The target is the antirestriction protein from Enterobacterales.

Target sequence: MNQTGHPLPADDACRELSALYVSVVPEHERQDFWRRHFGTVPPWLSPELTILSWFSRLYREYSGGYWHFYTLSNGGVFMAPDSQETYDLYCKSNGNRATLGAEAAGIAACLMTYSHLSFVTARGDMAEHYYRLRDYALRHPESRDILNLTD

Starting minibinder: MLSEEEKKKRRELFKELLKIVEKAFKKIRKEFFKLYEKAKNDEEAYEELQKAFNRLLRAEYGVRRFLLEKIAQ

In silico complex, binder last:
Amino acid sequence: MNQTGHPLPADDACRELSALYVSVVPEHERQDFWRRHFGTVPPWLSPELTILSWFSRLYREYSGGYWHFYTLSNGGVFMAPDSQETYDLYCKSNGNRATLGAEAAGIAACLMTYSHLSFVTARGDMAEHYYRLRDYALRHPESRDILNLTD
Amino acid sequence: MLSEEEKKKRRELFKELLKIVEKAFKKIRKEFFKLYEKAKNDEEAYEELQKAFNRLLRAEYGVRRFLLEKIAQ
Repeated sequence: MNQTGHPLPADDACRELSALYVSVVPEHERQDFWRRHFGTVPPWLSPELTILSWFSRLYREYSGGYWHFYTLSNGGVFMAPDSQETYDLYCKSNGNRATLGAEAAGIAACLMTYSHLSFVTARGDMAEHYYRLRDYALRHPESRDILNLTD
Repeated sequence: MLSEEEKKKRRELFKELLKIVEKAFKKIRKEFFKLYEKAKNDEEAYEELQKAFNRLLRAEYGVRRFLLEKIAQ
């Protein structure tokens, strides 16, 4: 434990988490990631392709690449480009822009996707994906821009 | 300063409200899904429903977070 690091007072004190930890999903576990976390989604929906579609809508220049999958200590999940680029993103639906690093840009696409999945499936577990990732987004160094872009 | 009994009464009040909020949003998500089914062939209507739902989901998150904080004191 970090002797000086502790969470912001009472933002989610009911959970009593001192910090959220992010872990990269190892290469050998990637093939099970989508079934494990999104197995309740109807088989004609692909969460991974939906995230990539949202990312392409936010970033018109997107031309592909490798993405890391991540898990959060609160049970949340997301993916983000394996890149050191910054991304100039535009959300057409709210008119907001942000310049984000790869992790934050991935989080933004995932937040939009989890909101969308919650809408088209009516499932509470998709809403939980959104809630858990939003907790991390609030604590992210780029939080203001992530949340404004996905407003 | 609130007594422990007063704190307990407040905590129970907020827990009750949280249950009401969660139940209400579950019903609203189901109604949005019914409207989604009706709007599948109208892309503009579909997009507006999706935007409305996104705002609703953000509002639910905010209320849940507020109540959870109050329950924890």

All structures and effects on binding described here come from a structure prediction model, not from experiments.

## Design 1: F33→L and R65→H

In the starting binder, our first incumbent, F33 on helix 1 rests against target V120, T121 and A122, while R65 on helix 2 grazes target L138. With F33→L and R65→H, the design is a far poorer predicted binder. It has no reliable placement on the target, and this pairing cannot tell us which change is responsible.

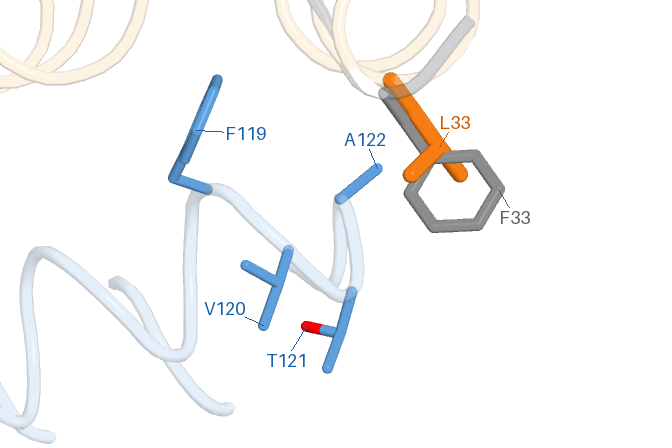
F33→L beside target F119, V120, T121 and A122, with the old side chain gray, the new one orange and target residues blue. These views use one predicted model apiece and draw its polar contacts as dashes; the description keeps to bonds found in a majority of the models.

## Design 2: F33→I

F33→I alone replaces the ring that covers target V120 through A122. The result is a much poorer predicted binder, with no trustworthy bound structure. Isoleucine is hydrophobic too, so this patch probably needs the reach or flat face of phenylalanine.

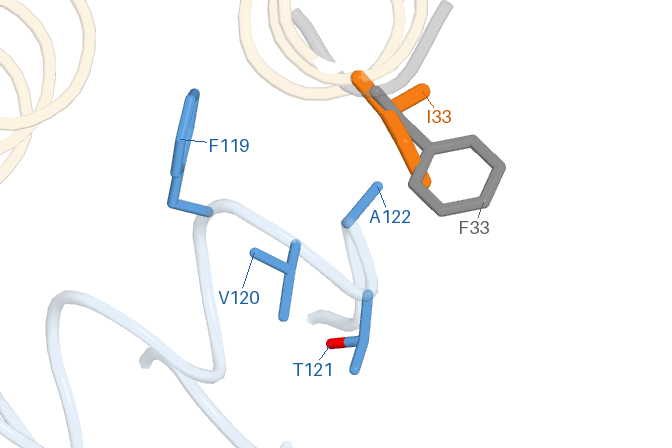
F33→I next to target F119, V120, T121 and A122.

## Design 3: R58→K

Binder R58, on helix 2, lies against target D151 and forms a salt bridge with it. R58→K gives a poorer predicted binder. Lysine keeps the bridge but loses the packing, suggesting that arginine's broad guanidinium group supplies useful surface as well as charge.

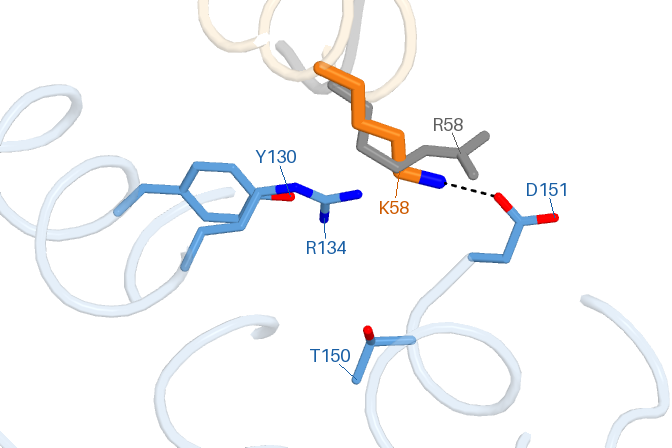
R58→K among target Y130, R134, T150 and D151.

## Design 4: Q50→K

Q50→K changes a helix 2 residue that hydrogen-bonds to target H116 and touches both H116 and F119. This is a far poorer predicted binder than the incumbent. Its position on the target is uncertain, perhaps because a positive charge is costly to bury among these rings.

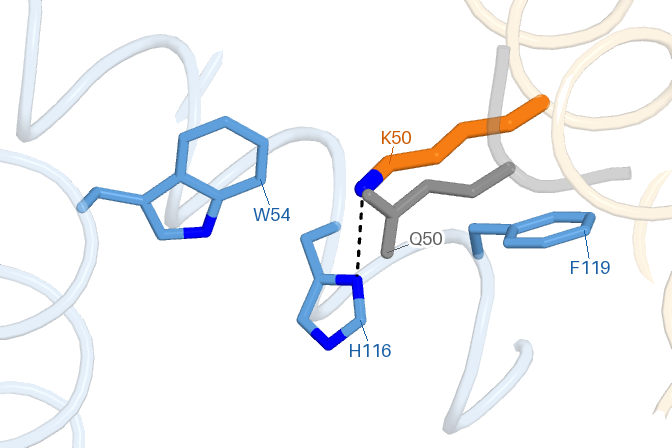
Q50→K near target W54, H116 and F119.

## Design 5: L49→Y and L57→W

On helix 2, L49 touches target F119, and L57 nestles against target S115, Y130 and Y131. Together, L49→Y and L57→W make a much poorer predicted binder. No convincing complex emerges. Either larger side chain could crowd the interface, but their effects cannot be separated.

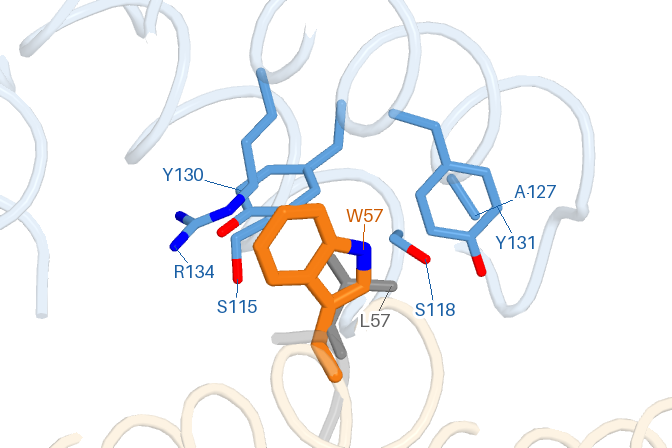
L57→W overlaid on the incumbent's pose, with target S115, S118, A127, Y130, Y131 and R134.

## Design 6: Y36→W

Y36→W enlarges a helix 1 ring that sits against target F119 and V120. We get a poorer predicted binder. Tryptophan touches the same residues, so the contacts leave the decline unexplained.

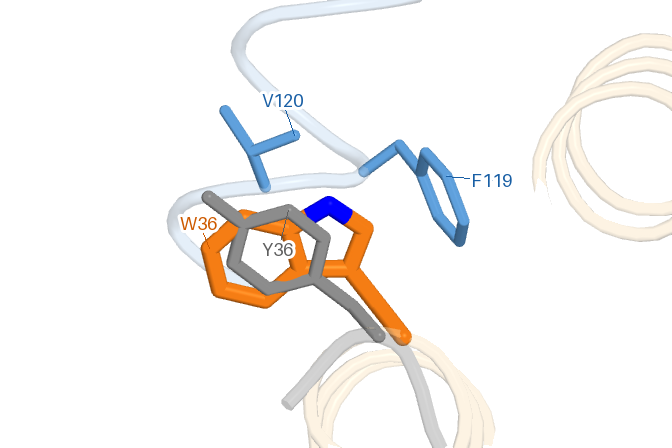
Y36→W beside target F119 and V120.

## Design 7: F32→I

Binder F32, on helix 1, also meets target F119. After F32→I, the design is a poorer predicted binder. Isoleucine still reaches F119, and binder K51 gains a hydrogen bond to the backbone of target S93, but binder F33 loses target T121. Trading a ring for a branched side chain may shift the neighboring packing.

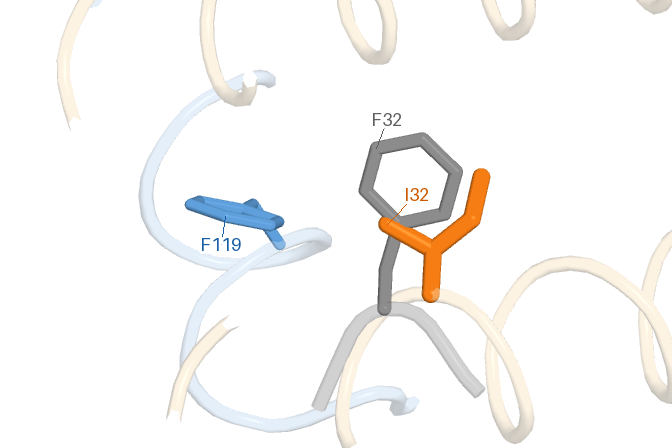
F32→I with target F119.

## Design 8: Y61→M

Y61→M replaces a helix 2 tyrosine that lies against target Y131, R134, D135 and L138 and hydrogen-bonds to D135. A far poorer predicted binder results, without a dependable docked arrangement. Methionine offers neither a ring nor a side-chain hydrogen-bond donor, and either loss could matter.

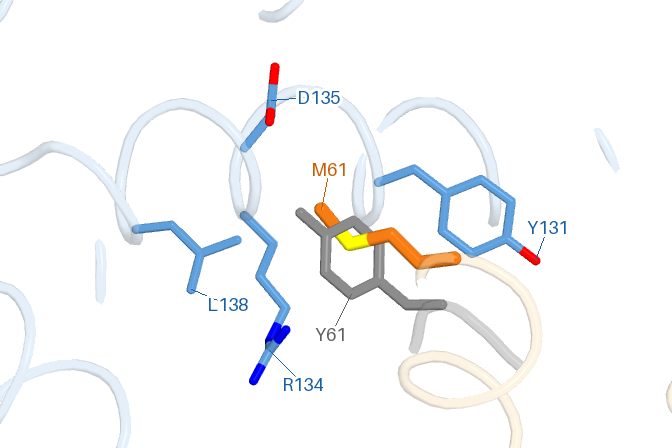
Y61→M among target Y131, R134, D135 and L138.

## Design 9: R65→L

Binder R65 makes only glancing contact with target L138. R65→L yields a much poorer predicted binder, whose binding mode is unresolved. So faint a contact does not explain so large a loss.

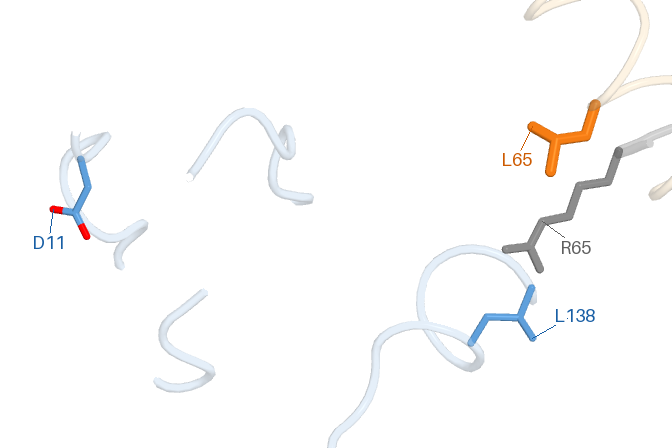
R65→L near target D11 and L138.

## Design 10: L57→Q

L57→Q puts a polar amide where the binder's leucine meets target S115, Y130 and Y131. The design is a poorer predicted binder. Glutamine keeps Y130 and hydrogen-bonds to target S118, and binder L68 picks up target A13, but packing against S115 and Y131 disappears. The new bond apparently does not repay the lost nonpolar contact.

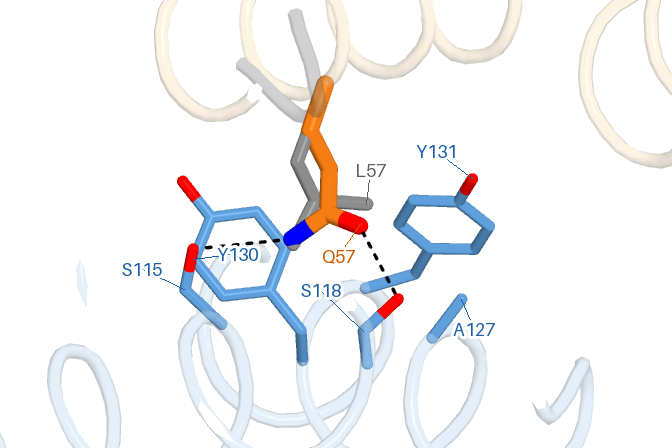
L57→Q among target S115, S118, A127, Y130 and Y131.

## Design 11: R65→G

R65→G removes the binder side chain that skims target L138. This too is a far poorer predicted binder, with no credible placement. Glycine can destabilize a helix, but helix-friendly leucine also fares badly here, so arginine's charge or length may be what counts.

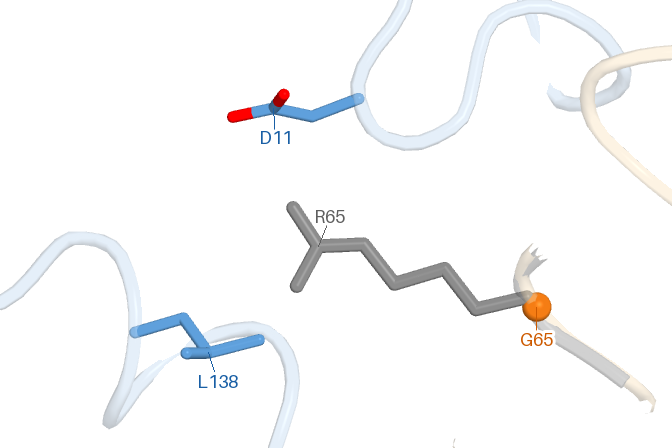
R65→G superimposed on the incumbent's pose, with target D11 and L138.

## Design 12: F53→M and N54→Q

On helix 2, F53 leans on target S118 and F119, and N54 hydrogen-bonds to target S115. Combining F53→M with N54→Q produces a much poorer predicted binder. The complex is too uncertain to read contacts from. The missing ring, the longer amide side chain or both could be at fault.

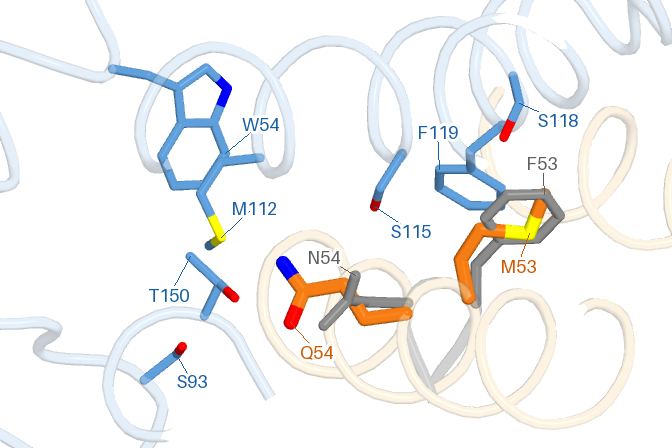
F53→M and N54→Q with target W54, S93, M112, S115, S118, F119 and T150.

## Design 13: R29→T

R29→T shortens a helix 1 residue that lightly brushes target S118, A122, R123, G124, A127 and Y131. It makes a far poorer predicted binder, which cannot be placed reliably. Those light contacts offer little explanation, though threonine's low helix propensity may contribute. The starting binder is still the incumbent.

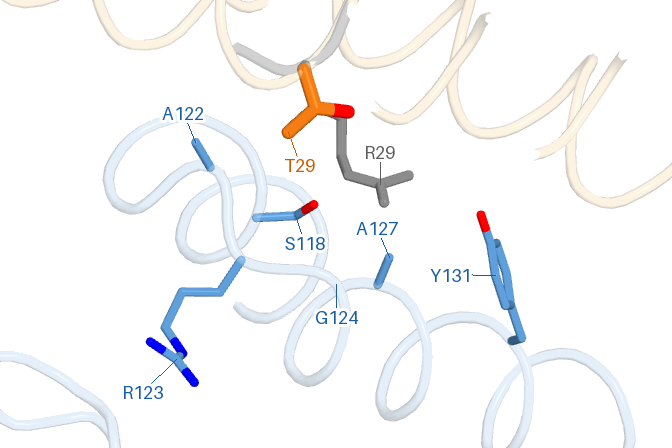
R29→T overlaid on the incumbent's pose, with target S118, A122, R123, G124, A127 and Y131.

## Design 14: F14→Y

Binder F14, on helix 1, has no lasting contact with the target. With F14→Y, the design is a better predicted binder and becomes the incumbent. Tyrosine stays off the interface too, although binder R29 now settles against target A122. The effect is presumably indirect, and the contacts do not reveal how it arises.

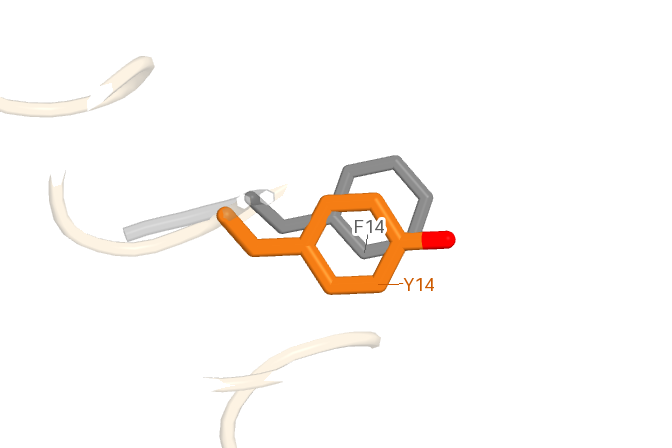
F14→Y, with no target residue near enough to draw.

## Design 15: Q50→F

In the new incumbent, Q50 touches target W54, H116 and F119 and hydrogen-bonds to H116. Q50→F gives a better predicted binder and is carried forward with Y14. The hydrogen bond goes, but the ring keeps those neighbors and adds target M112 and S115. Given the result with lysine, this largely aromatic pocket seems to reward nonpolar surface over polar groups.

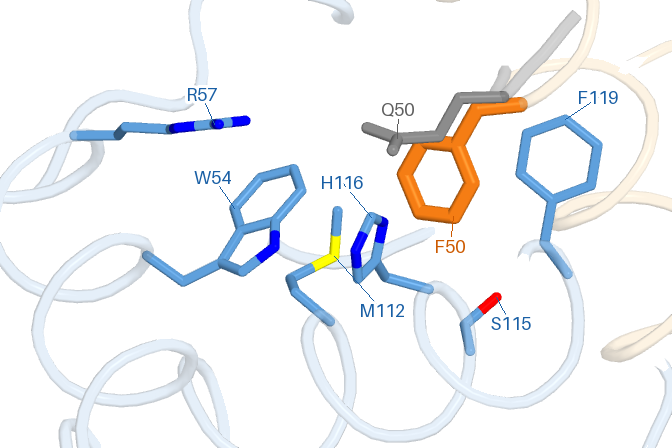
Q50→F among target W54, R57, M112, S115, H116 and F119.

## Design 16: E47→L and F53→A

On helix 2, E47 just reaches target R57, while F53 rests on target S118 and F119. The design with E47→L and F53→A is a poorer predicted binder, so neither change is kept.

L47 meets target S93, and A53 retains only F119. Binder R29 gains target S118 and F119, and binder L57 gains F119, but binder Y46 and L49 lose F119 and binder F50 loses target S115. This looks like rearrangement around the space the ring leaves, though E47→L may share the blame.

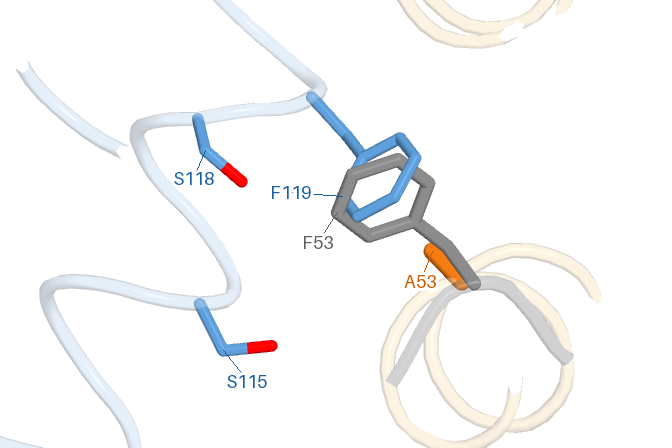
F53→A beside target S115, S118 and F119.

## Design 17: N54→H and Y61→H

Binder N54 hydrogen-bonds to target S115 and the backbone of T150. Binder Y61 contacts target Y131, R134, D135 and L138, with a hydrogen bond to D135. N54→H and Y61→H together make a better predicted binder, and both join the incumbent.

H54 preserves the hydrogen bonds and adds packing against target M112 and S115. H61 gives up packing with D135 and L138, but keeps the D135 bond and adds bonds to R134 and the Y131 backbone. Binder Y46 also gains target V120. Histidine's compact polar ring plausibly suits both sites, but neither change can be credited alone.

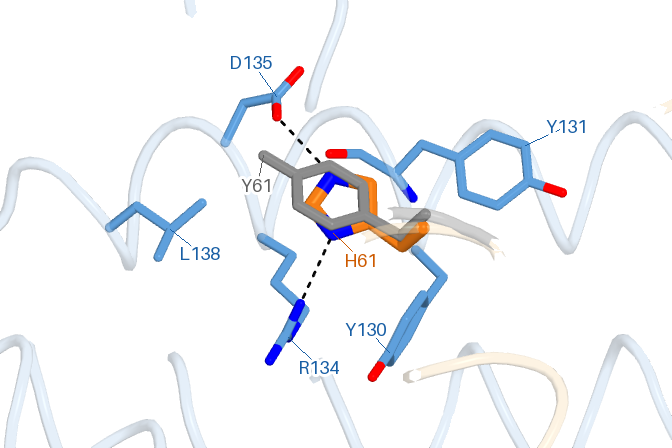
Y61→H among target Y130, Y131, R134, D135 and L138.

## Design 18: R58→K and L68→R

Binder R58 now lies against target R134 and D151, forming a salt bridge with the latter, and L68, farther along helix 2, touches target A13. With R58→K and L68→R, the design is about as good a predicted binder as the incumbent, which stays. K58 preserves its site's contacts, R68 trades A13 for a salt bridge with target D135, and binder H61 gains packing against D135. Those gains may offset a cost of lysine, or lysine may cost little in this setting.

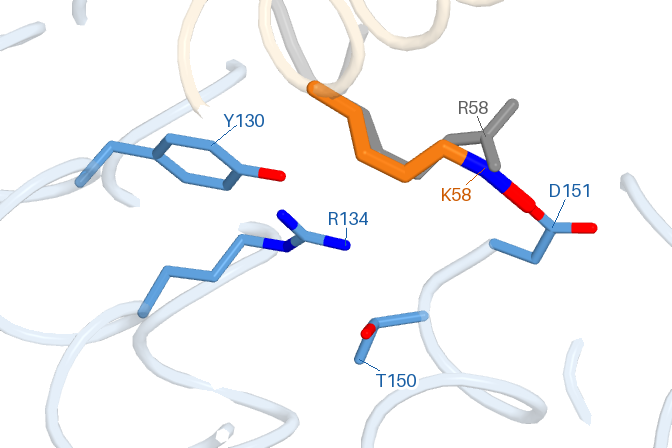
R58→K near target Y130, R134, T150 and D151.

## What this target wants

The best design carries F14→Y, Q50→F, N54→H and Y61→H. It is a far better predicted binder than the start, and its interface is modelled with confidence.

Final sequence: MLSEEEKKKRRELYKELLKIVEKAFKKIRKEFFKLYEKAKNDEEAYEELFKAFHRLLRAEHGVRRFLLEKIAQ

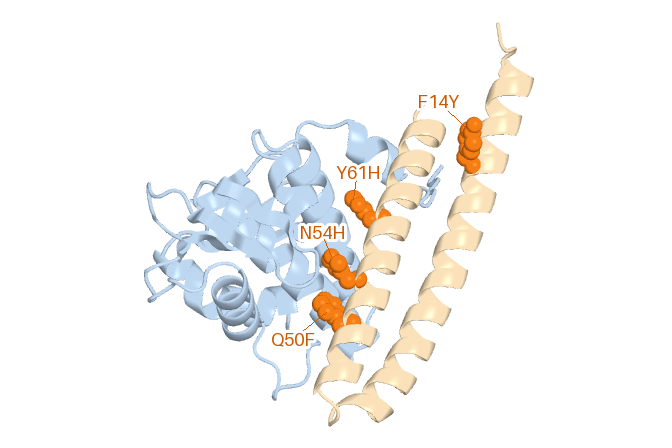
The whole final complex, with the target pale blue, the binder pale orange and side chains that differ from the start as orange spheres.

The predictions favor a hydrophobic, mostly aromatic enclosure around target F119 and V120, built from binder F32, F33, Y36, Y46, L49, F50 and F53, with F50 extending to target W54 and M112. Farther along helix 2, they favor leucine at 57 against target Y130 and Y131, and arginine at 58 facing target D151. Histidines at 54 and 61, tested only as a pair, combine packing with hydrogen bonds. Arginines at 29 and 65 and tyrosine at 14 are also preferred, for reasons the contacts leave unclear.

In the binder, the predictions argue against replacing interface rings with aliphatic side chains, enlarging 36 to tryptophan, enlarging 49 and 57 together, placing lysine at 50 or glutamine at 57, and treating the lightly touching R29 and R65 as expendable.